# Side-chain swaps in a nanobody against an ABM domain protein

The starting design was a nanobody modelled against an ABM domain-containing protein from Alphaproteobacteria. It sat with its CDR3 loop alongside a target strand, paired backbone to backbone as in a β-sheet.

Target sequence: MARVTLSGFLICRTLEEADRVSELLRDHIRLTRAEPGCLRFEVLRSHSDPTRFAVSETFRDRTAFEAHQARAATTIWARATKGIPREYEIREETA

Starting nanobody: EVQLVESGGGLVQAGGSLRLFCAASGFTVSSYNMAWLRQAPGKRREWVATIYSDGTTLYADSVKDRFTISRDNAKNTVSLQMNSLKPEDTAIYFCARLYNGIDDPYTIAAAYWGQGTQVTVSS

Residues are numbered sequentially along each chain, without an antibody numbering scheme. All structures and outcomes here were computed, and none was confirmed by experiment.

The binder's Tyr106, Ile108 and Ala110 made the backbone hydrogen bonds, along target Arg86, Tyr88 and Ile90, while its Thr107 and Ala109 packed against the same strand. Binder Tyr99 reached across to Phe65 on a target helix. From the framework, Trp113 rested on target Glu89, and Arg44 lay against target Phe9 and the similarly charged Arg52.

## Threonine 107 to serine

Binder Thr107 lay against target Arg86 and Tyr88, and serine removed its methyl group. Judged against the starting design, the variant's predicted hold was looser. It could not be placed confidently, so I can only infer that the methyl helped with packing or with keeping the backbone extended.

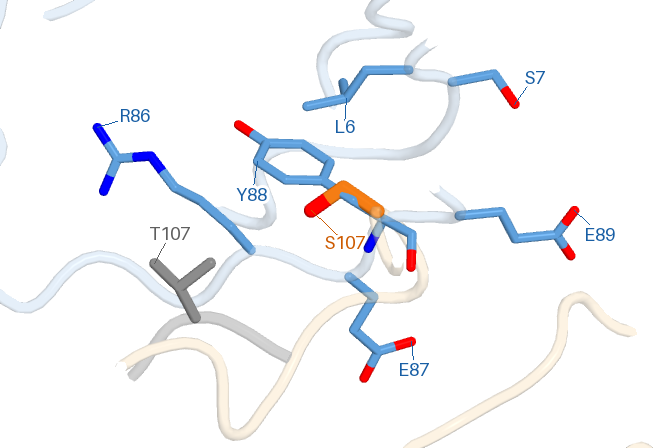
Threonine 107 to serine, overlaid on the earlier pose near target Arg86 and Tyr88, with the old side chain gray, the new orange and target residues blue. In every panel, a dashed line is a polar contact in that particular model; some don't hold up in repeat predictions, and the text doesn't count them.

## Tyrosine 99 to tryptophan

Binder Tyr99 touched target Phe65 and Ile90 and hydrogen-bonded to Glu66. Versus the starting design, the tryptophan variant was predicted to be the stronger binder, and it became the current lead. The indole kept target Phe65 and Ile90 and added Val4, Arg62 and Glu92. Broader packing between helix and strands apparently outweighed losing both the hydrogen bond and binder Ala109's contact with target Tyr88.

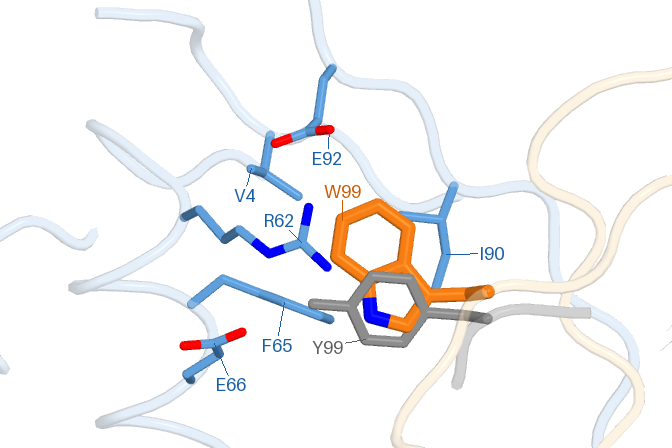
Tyrosine 99 to tryptophan, among target Val4, Arg62, Phe65, Glu66, Ile90 and Glu92.

## Alanine 109 to serine

This swap added a hydroxyl to binder Ala109, which rested on target Ile90. The variant was predicted to bind far worse than the current lead. No reliable pose emerged, perhaps because a hydroxyl pressed against isoleucine would give up water without gaining a partner.

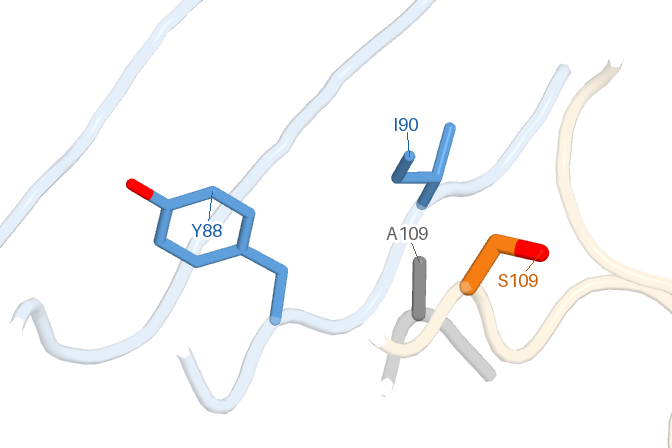
Alanine 109 to serine, beside target Tyr88 and Ile90.

## Tryptophan 99 to isoleucine

Isoleucine replaced binder Trp99, which spanned target Val4, Arg62, Phe65, Ile90 and Glu92. Against the current lead, the modelled hold was far looser, and the binder's placement became uncertain. Hydrophobicity alone seemed insufficient here, since a short, branched side chain cannot cover the same surface as an indole.

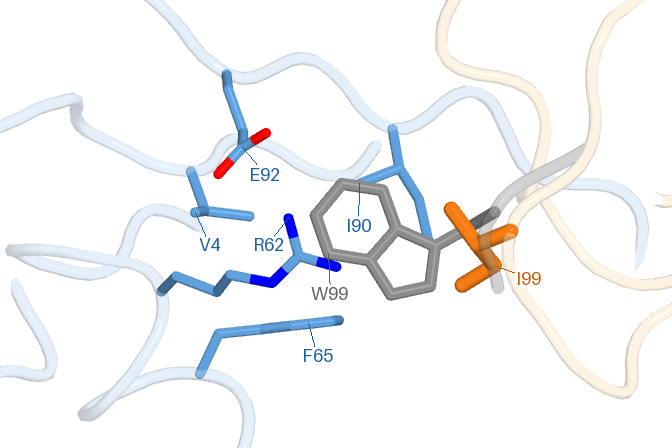
Tryptophan 99 to isoleucine, overlaid on the earlier pose near target Phe65 and Ile90.

## Tyrosine 106 to histidine

Binder Tyr106 lay on Gly83 in a target loop, with its backbone bonded to that of target Arg86. The histidine variant was predicted to bind about as well as the current lead and was not carried forward. Both contacts persisted, suggesting that a smaller ring could do tyrosine's job.

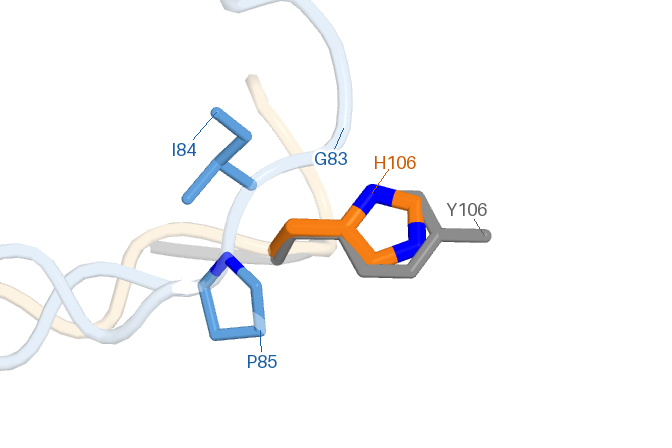
Tyrosine 106 to histidine, beside target Gly83, Ile84 and Pro85.

## Tyrosine 106 to tryptophan

The same tyrosine, whose packing was limited to target Gly83, next became tryptophan. This variant bound better in the prediction and became the current lead, carrying Trp99 and Trp106. The backbone bond remained, and packing extended to target Lys82 and Ile84. Glycine leaves a loop's backbone exposed, which probably suited a broad, flat ring.

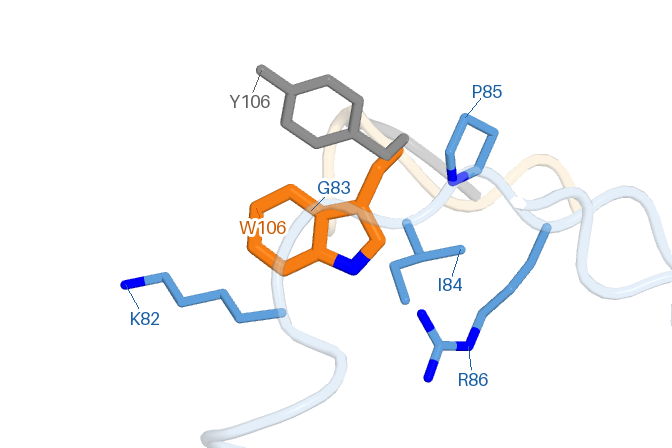
Tyrosine 106 to tryptophan, against target Lys82, Gly83 and Ile84.

## Tryptophan 106 to phenylalanine

Binder Trp106 covered target Lys82, Gly83 and Ile84. With phenylalanine there, the computed hold was far looser than the current lead's. Only the packing on target Gly83 and the backbone bond to Arg86 survived, supporting the idea that the indole's reach mattered more than aromatic character alone.

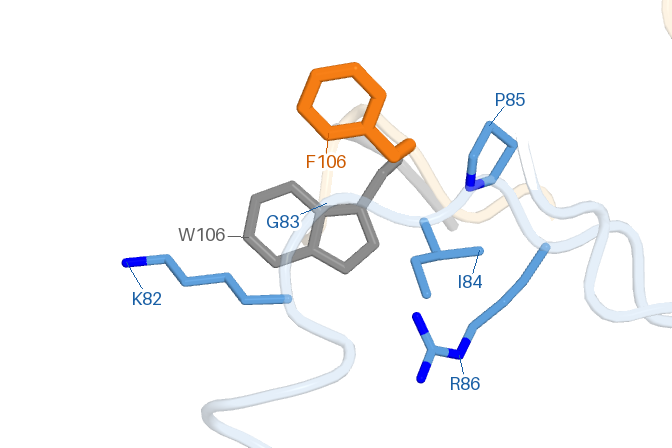
Tryptophan 106 to phenylalanine, with target Lys82 through Arg86.

## Isoleucine 102 to valine

Binder Ile102, also in CDR3, touched Gln69 on a target helix, and valine shortened it by one carbon. Versus the current lead, this was predicted to be a much weaker binder. That carbon may have supported the helix contact or the loop's own shape, but without a trustworthy pose I could not tell which.

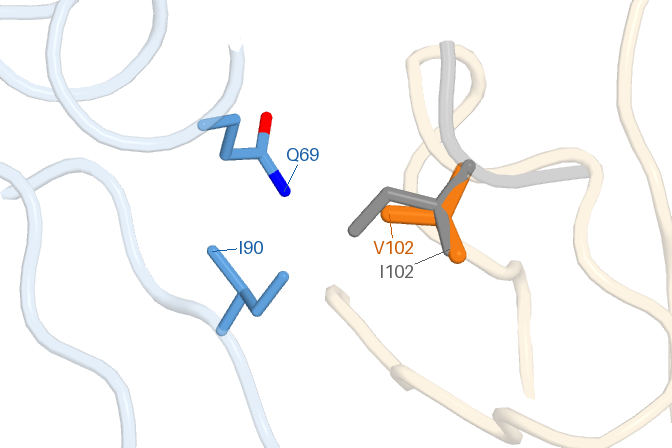
Isoleucine 102 to valine, near target Gln69 and Ile90.

## Tryptophan 99 to tyrosine

This swap restored the original tyrosine in place of binder Trp99, which bridged the target's helix and strands. The variant was expected to bind far worse than the current lead. It had no dependable pose, although tyrosine had been accommodated in the starting design. The preference for tryptophan thus held with either tyrosine or tryptophan at binder position 106.

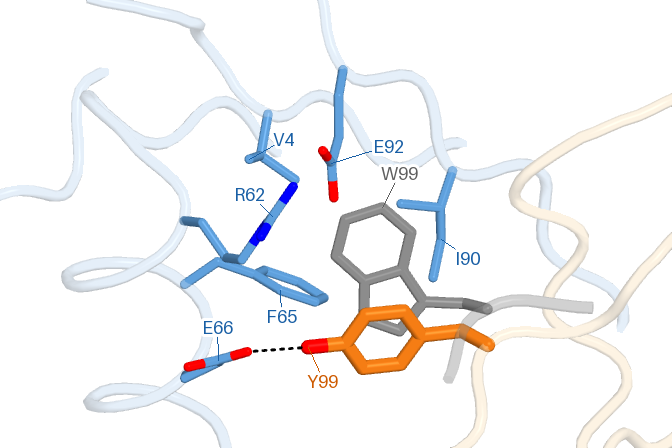
Tryptophan 99 to tyrosine, near target Phe65, Glu66 and Ile90.

## Tryptophan 106 to methionine

Flexible methionine replaced the binder's indole over target Lys82, Gly83 and Ile84. Judged against the current lead, the predicted grip was far looser. Met106 kept the backbone bond and touched target Gly83 and Pro85, while binder Arg44 gained contact with target Phe9. These contacts apparently could not substitute for a rigid face across the loop.

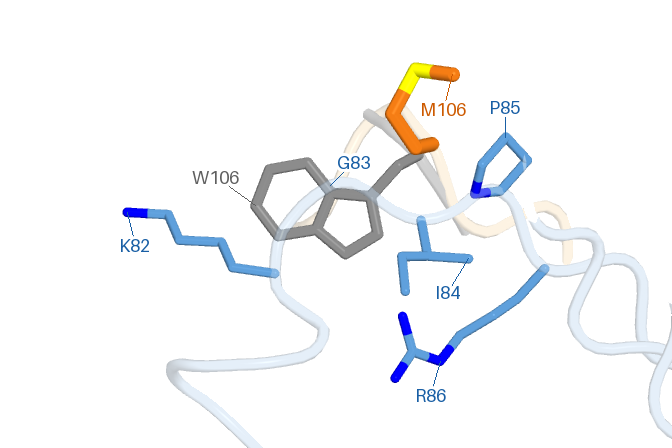
Tryptophan 106 to methionine, beside target Lys82, Gly83, Ile84 and Pro85.

## Tryptophan 99 to phenylalanine

Binder Trp99, nestled against target Phe65 and Ile90 and reaching Val4, Arg62 and Glu92, became phenylalanine. The variant was modelled as a much weaker binder than the current lead, and its position was unresolved. Since phenylalanine lacks a hydroxyl, tyrosine's shortfall probably also came from its ring size.

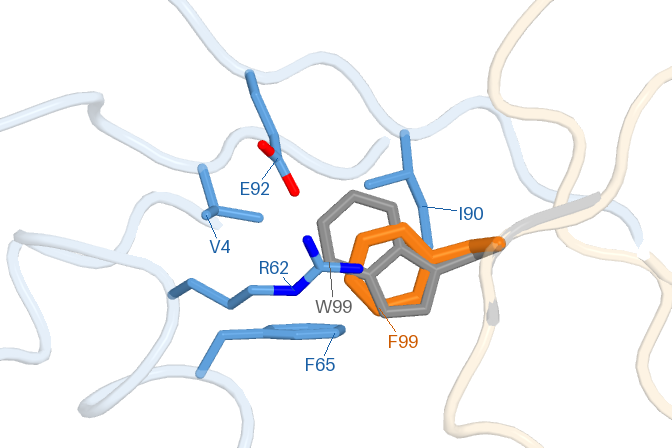
Tryptophan 99 to phenylalanine, among target Val4, Arg62, Phe65 and Ile90.

## Tryptophan 106 to aspartate

Aspartate put a negative charge where binder Trp106 met target Lys82, Gly83 and Ile84. The variant was predicted to bind far worse than the current lead. It retained target Gly83 and the backbone bond but made no salt bridge to Lys82, and binder framework Arg45 lost the one it had with target Glu89. Reduced loop coverage and that lost pairing may both have contributed.

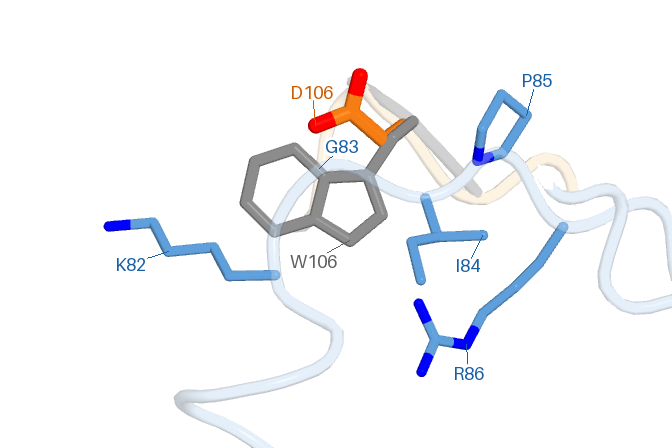
Tryptophan 106 to aspartate, near target Lys82, Gly83 and Arg86.

## Alanine 109 to leucine

In the current lead, binder Ala109 touched both Tyr88 and Ile90 of the target. With leucine, the modelled hold was far looser, and no convincing arrangement emerged. Taken with serine, this suggested a snug site with room for little more than a methyl group.

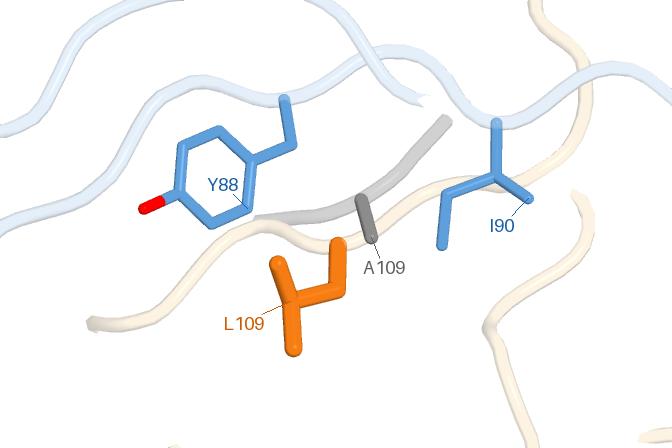
Alanine 109 to leucine, against target Tyr88 and Ile90.

## Alanine 111 to methionine

Binder Ala111, in CDR3, only grazed target Ile90. Versus the current lead, the methionine variant was predicted to be much the weaker binder. Met111 packed against target Ile90 and Glu92, but binder Trp99 lost target Glu92, and binder Trp106 lost target Lys82 and Ile84. The added bulk seemed to win its contacts by unsettling both tryptophans.

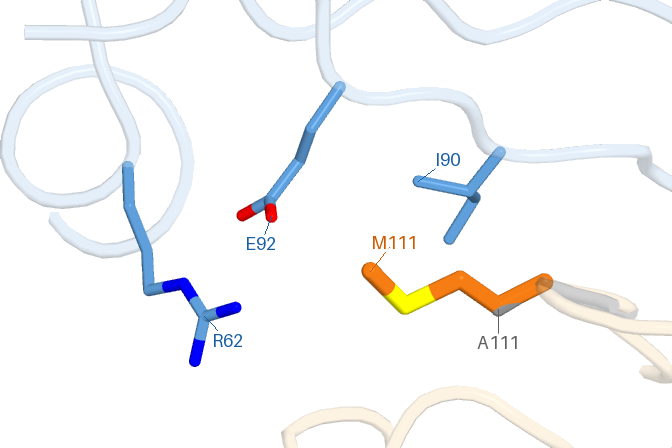
Alanine 111 to methionine, near target Arg62, Ile90 and Glu92.

## Alanine 110 to valine

Binder Ala110 paired through its backbone with target Tyr88 and Ile90. The valine variant bound far better in the prediction and became the current lead, adding Val110 to the two tryptophans. Its contacts were unchanged, so they did not explain the gain. One possibility is that β-branched valine, which favors extended backbones, steadied the strand pairing.

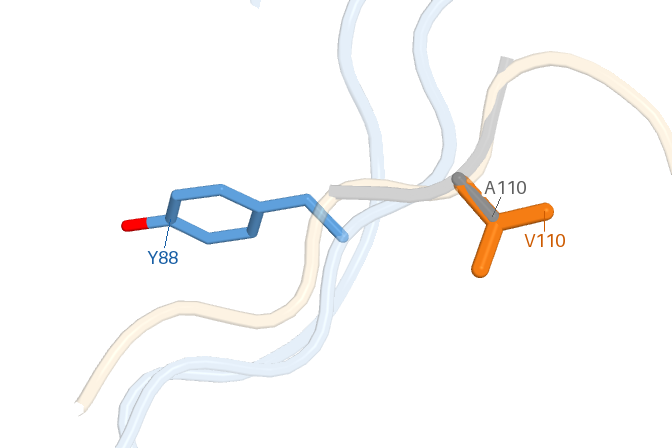
Alanine 110 to valine, beside target Tyr88.

## Tryptophan 99 to asparagine

Asparagine put a small amide where binder Trp99 covered a patch including target Val4, Phe65 and Ile90. Against the current lead, the computed hold was far looser, with no well-defined pose. The amide was probably too short and too polar for those nonpolar neighbors.

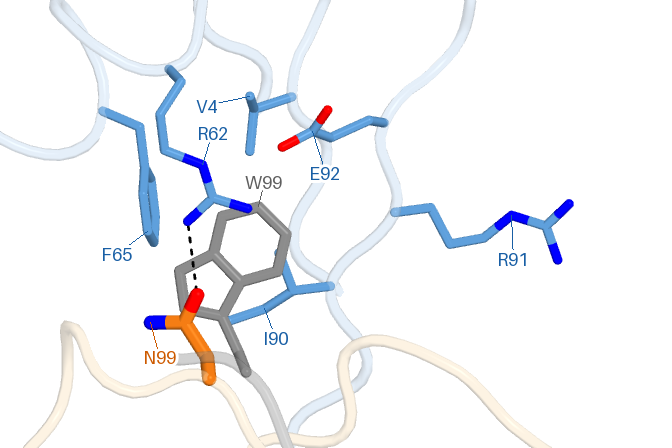
Tryptophan 99 to asparagine, among target Val4, Phe65, Ile90 and Glu92.

## Tryptophan 99 to histidine

Histidine kept a ring nitrogen where binder Trp99 met target Val4, Arg62, Phe65, Ile90 and Glu92. It was predicted to give a far weaker binder than the current lead. His99 reached only target Phe65 and Ile90, and a new salt bridge from binder Arg44 to target Asp49 apparently could not offset the lost packing.

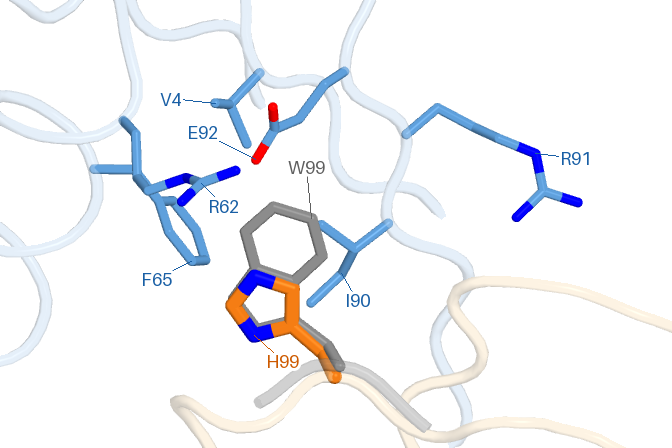
Tryptophan 99 to histidine, near target Arg62, Phe65 and Ile90.

## Isoleucine 108 to serine

Binder Ile108 made backbone hydrogen bonds to target Arg86 and Tyr88. The serine variant was expected to bind far worse than the current lead and could not be positioned reliably. Serine offers the same backbone groups, so I suspect that isoleucine's branched, nonpolar side chain helped hold them in place.

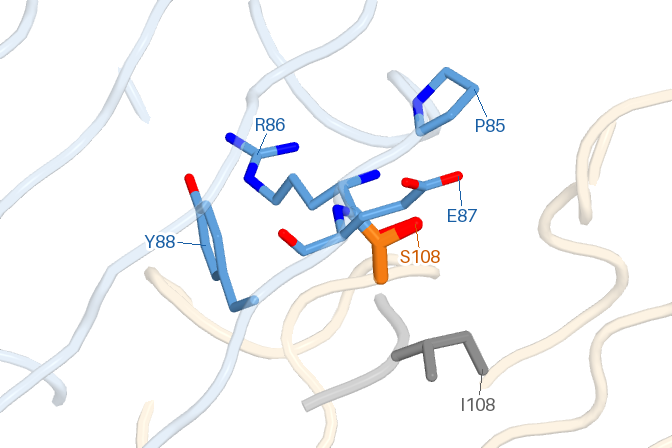
Isoleucine 108 to serine, alongside target Pro85 through Tyr88.

## The resulting design and the target's preferences

The best design overall combined tyrosine 99 to tryptophan, tyrosine 106 to tryptophan and alanine 110 to valine. It was predicted to bind far better than the start, with a confidently modelled interface. Its framework Trp113 both packed against and hydrogen-bonded to target Glu89, while its Arg44 remained close to target Arg52.

Final nanobody: EVQLVESGGGLVQAGGSLRLFCAASGFTVSSYNMAWLRQAPGKRREWVATIYSDGTTLYADSVKDRFTISRDNAKNTVSLQMNSLKPEDTAIYFCARLWNGIDDPWTIAVAYWGQGTQVTVSS

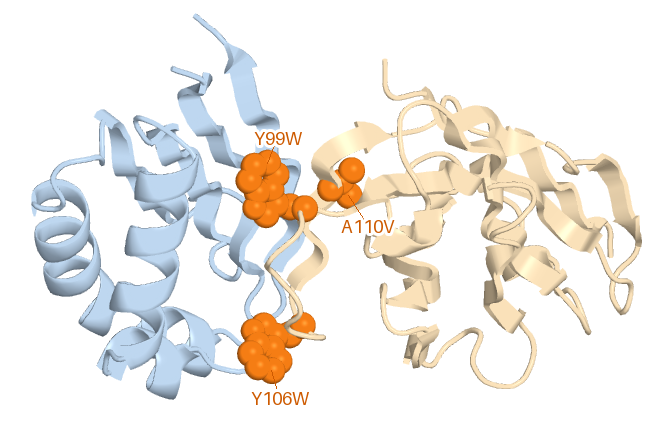
The whole final complex, with the target pale blue, the binder pale orange and side chains that differ from the start as orange spheres.

The predictions favored a CDR3 that paired its backbone with target Arg86, Tyr88 and Ile90. Along that stretch of the binder, β-branched residues did best: threonine over serine at 107, isoleucine over serine at 108 and valine over alanine at 110. Tryptophan was preferred both at binder position 99, between the target's helix and strands, and at 106, across the loop around target Gly83. Facing target Gln69, binder position 102 favored isoleucine over valine.

The same predictions argued against shrinking either tryptophan, even to another aromatic, against adding polarity or bulk at binder Ala109, and against a long side chain at binder Ala111. They favored a steady strand with two broad rings nearby, and small residues where space appeared tight.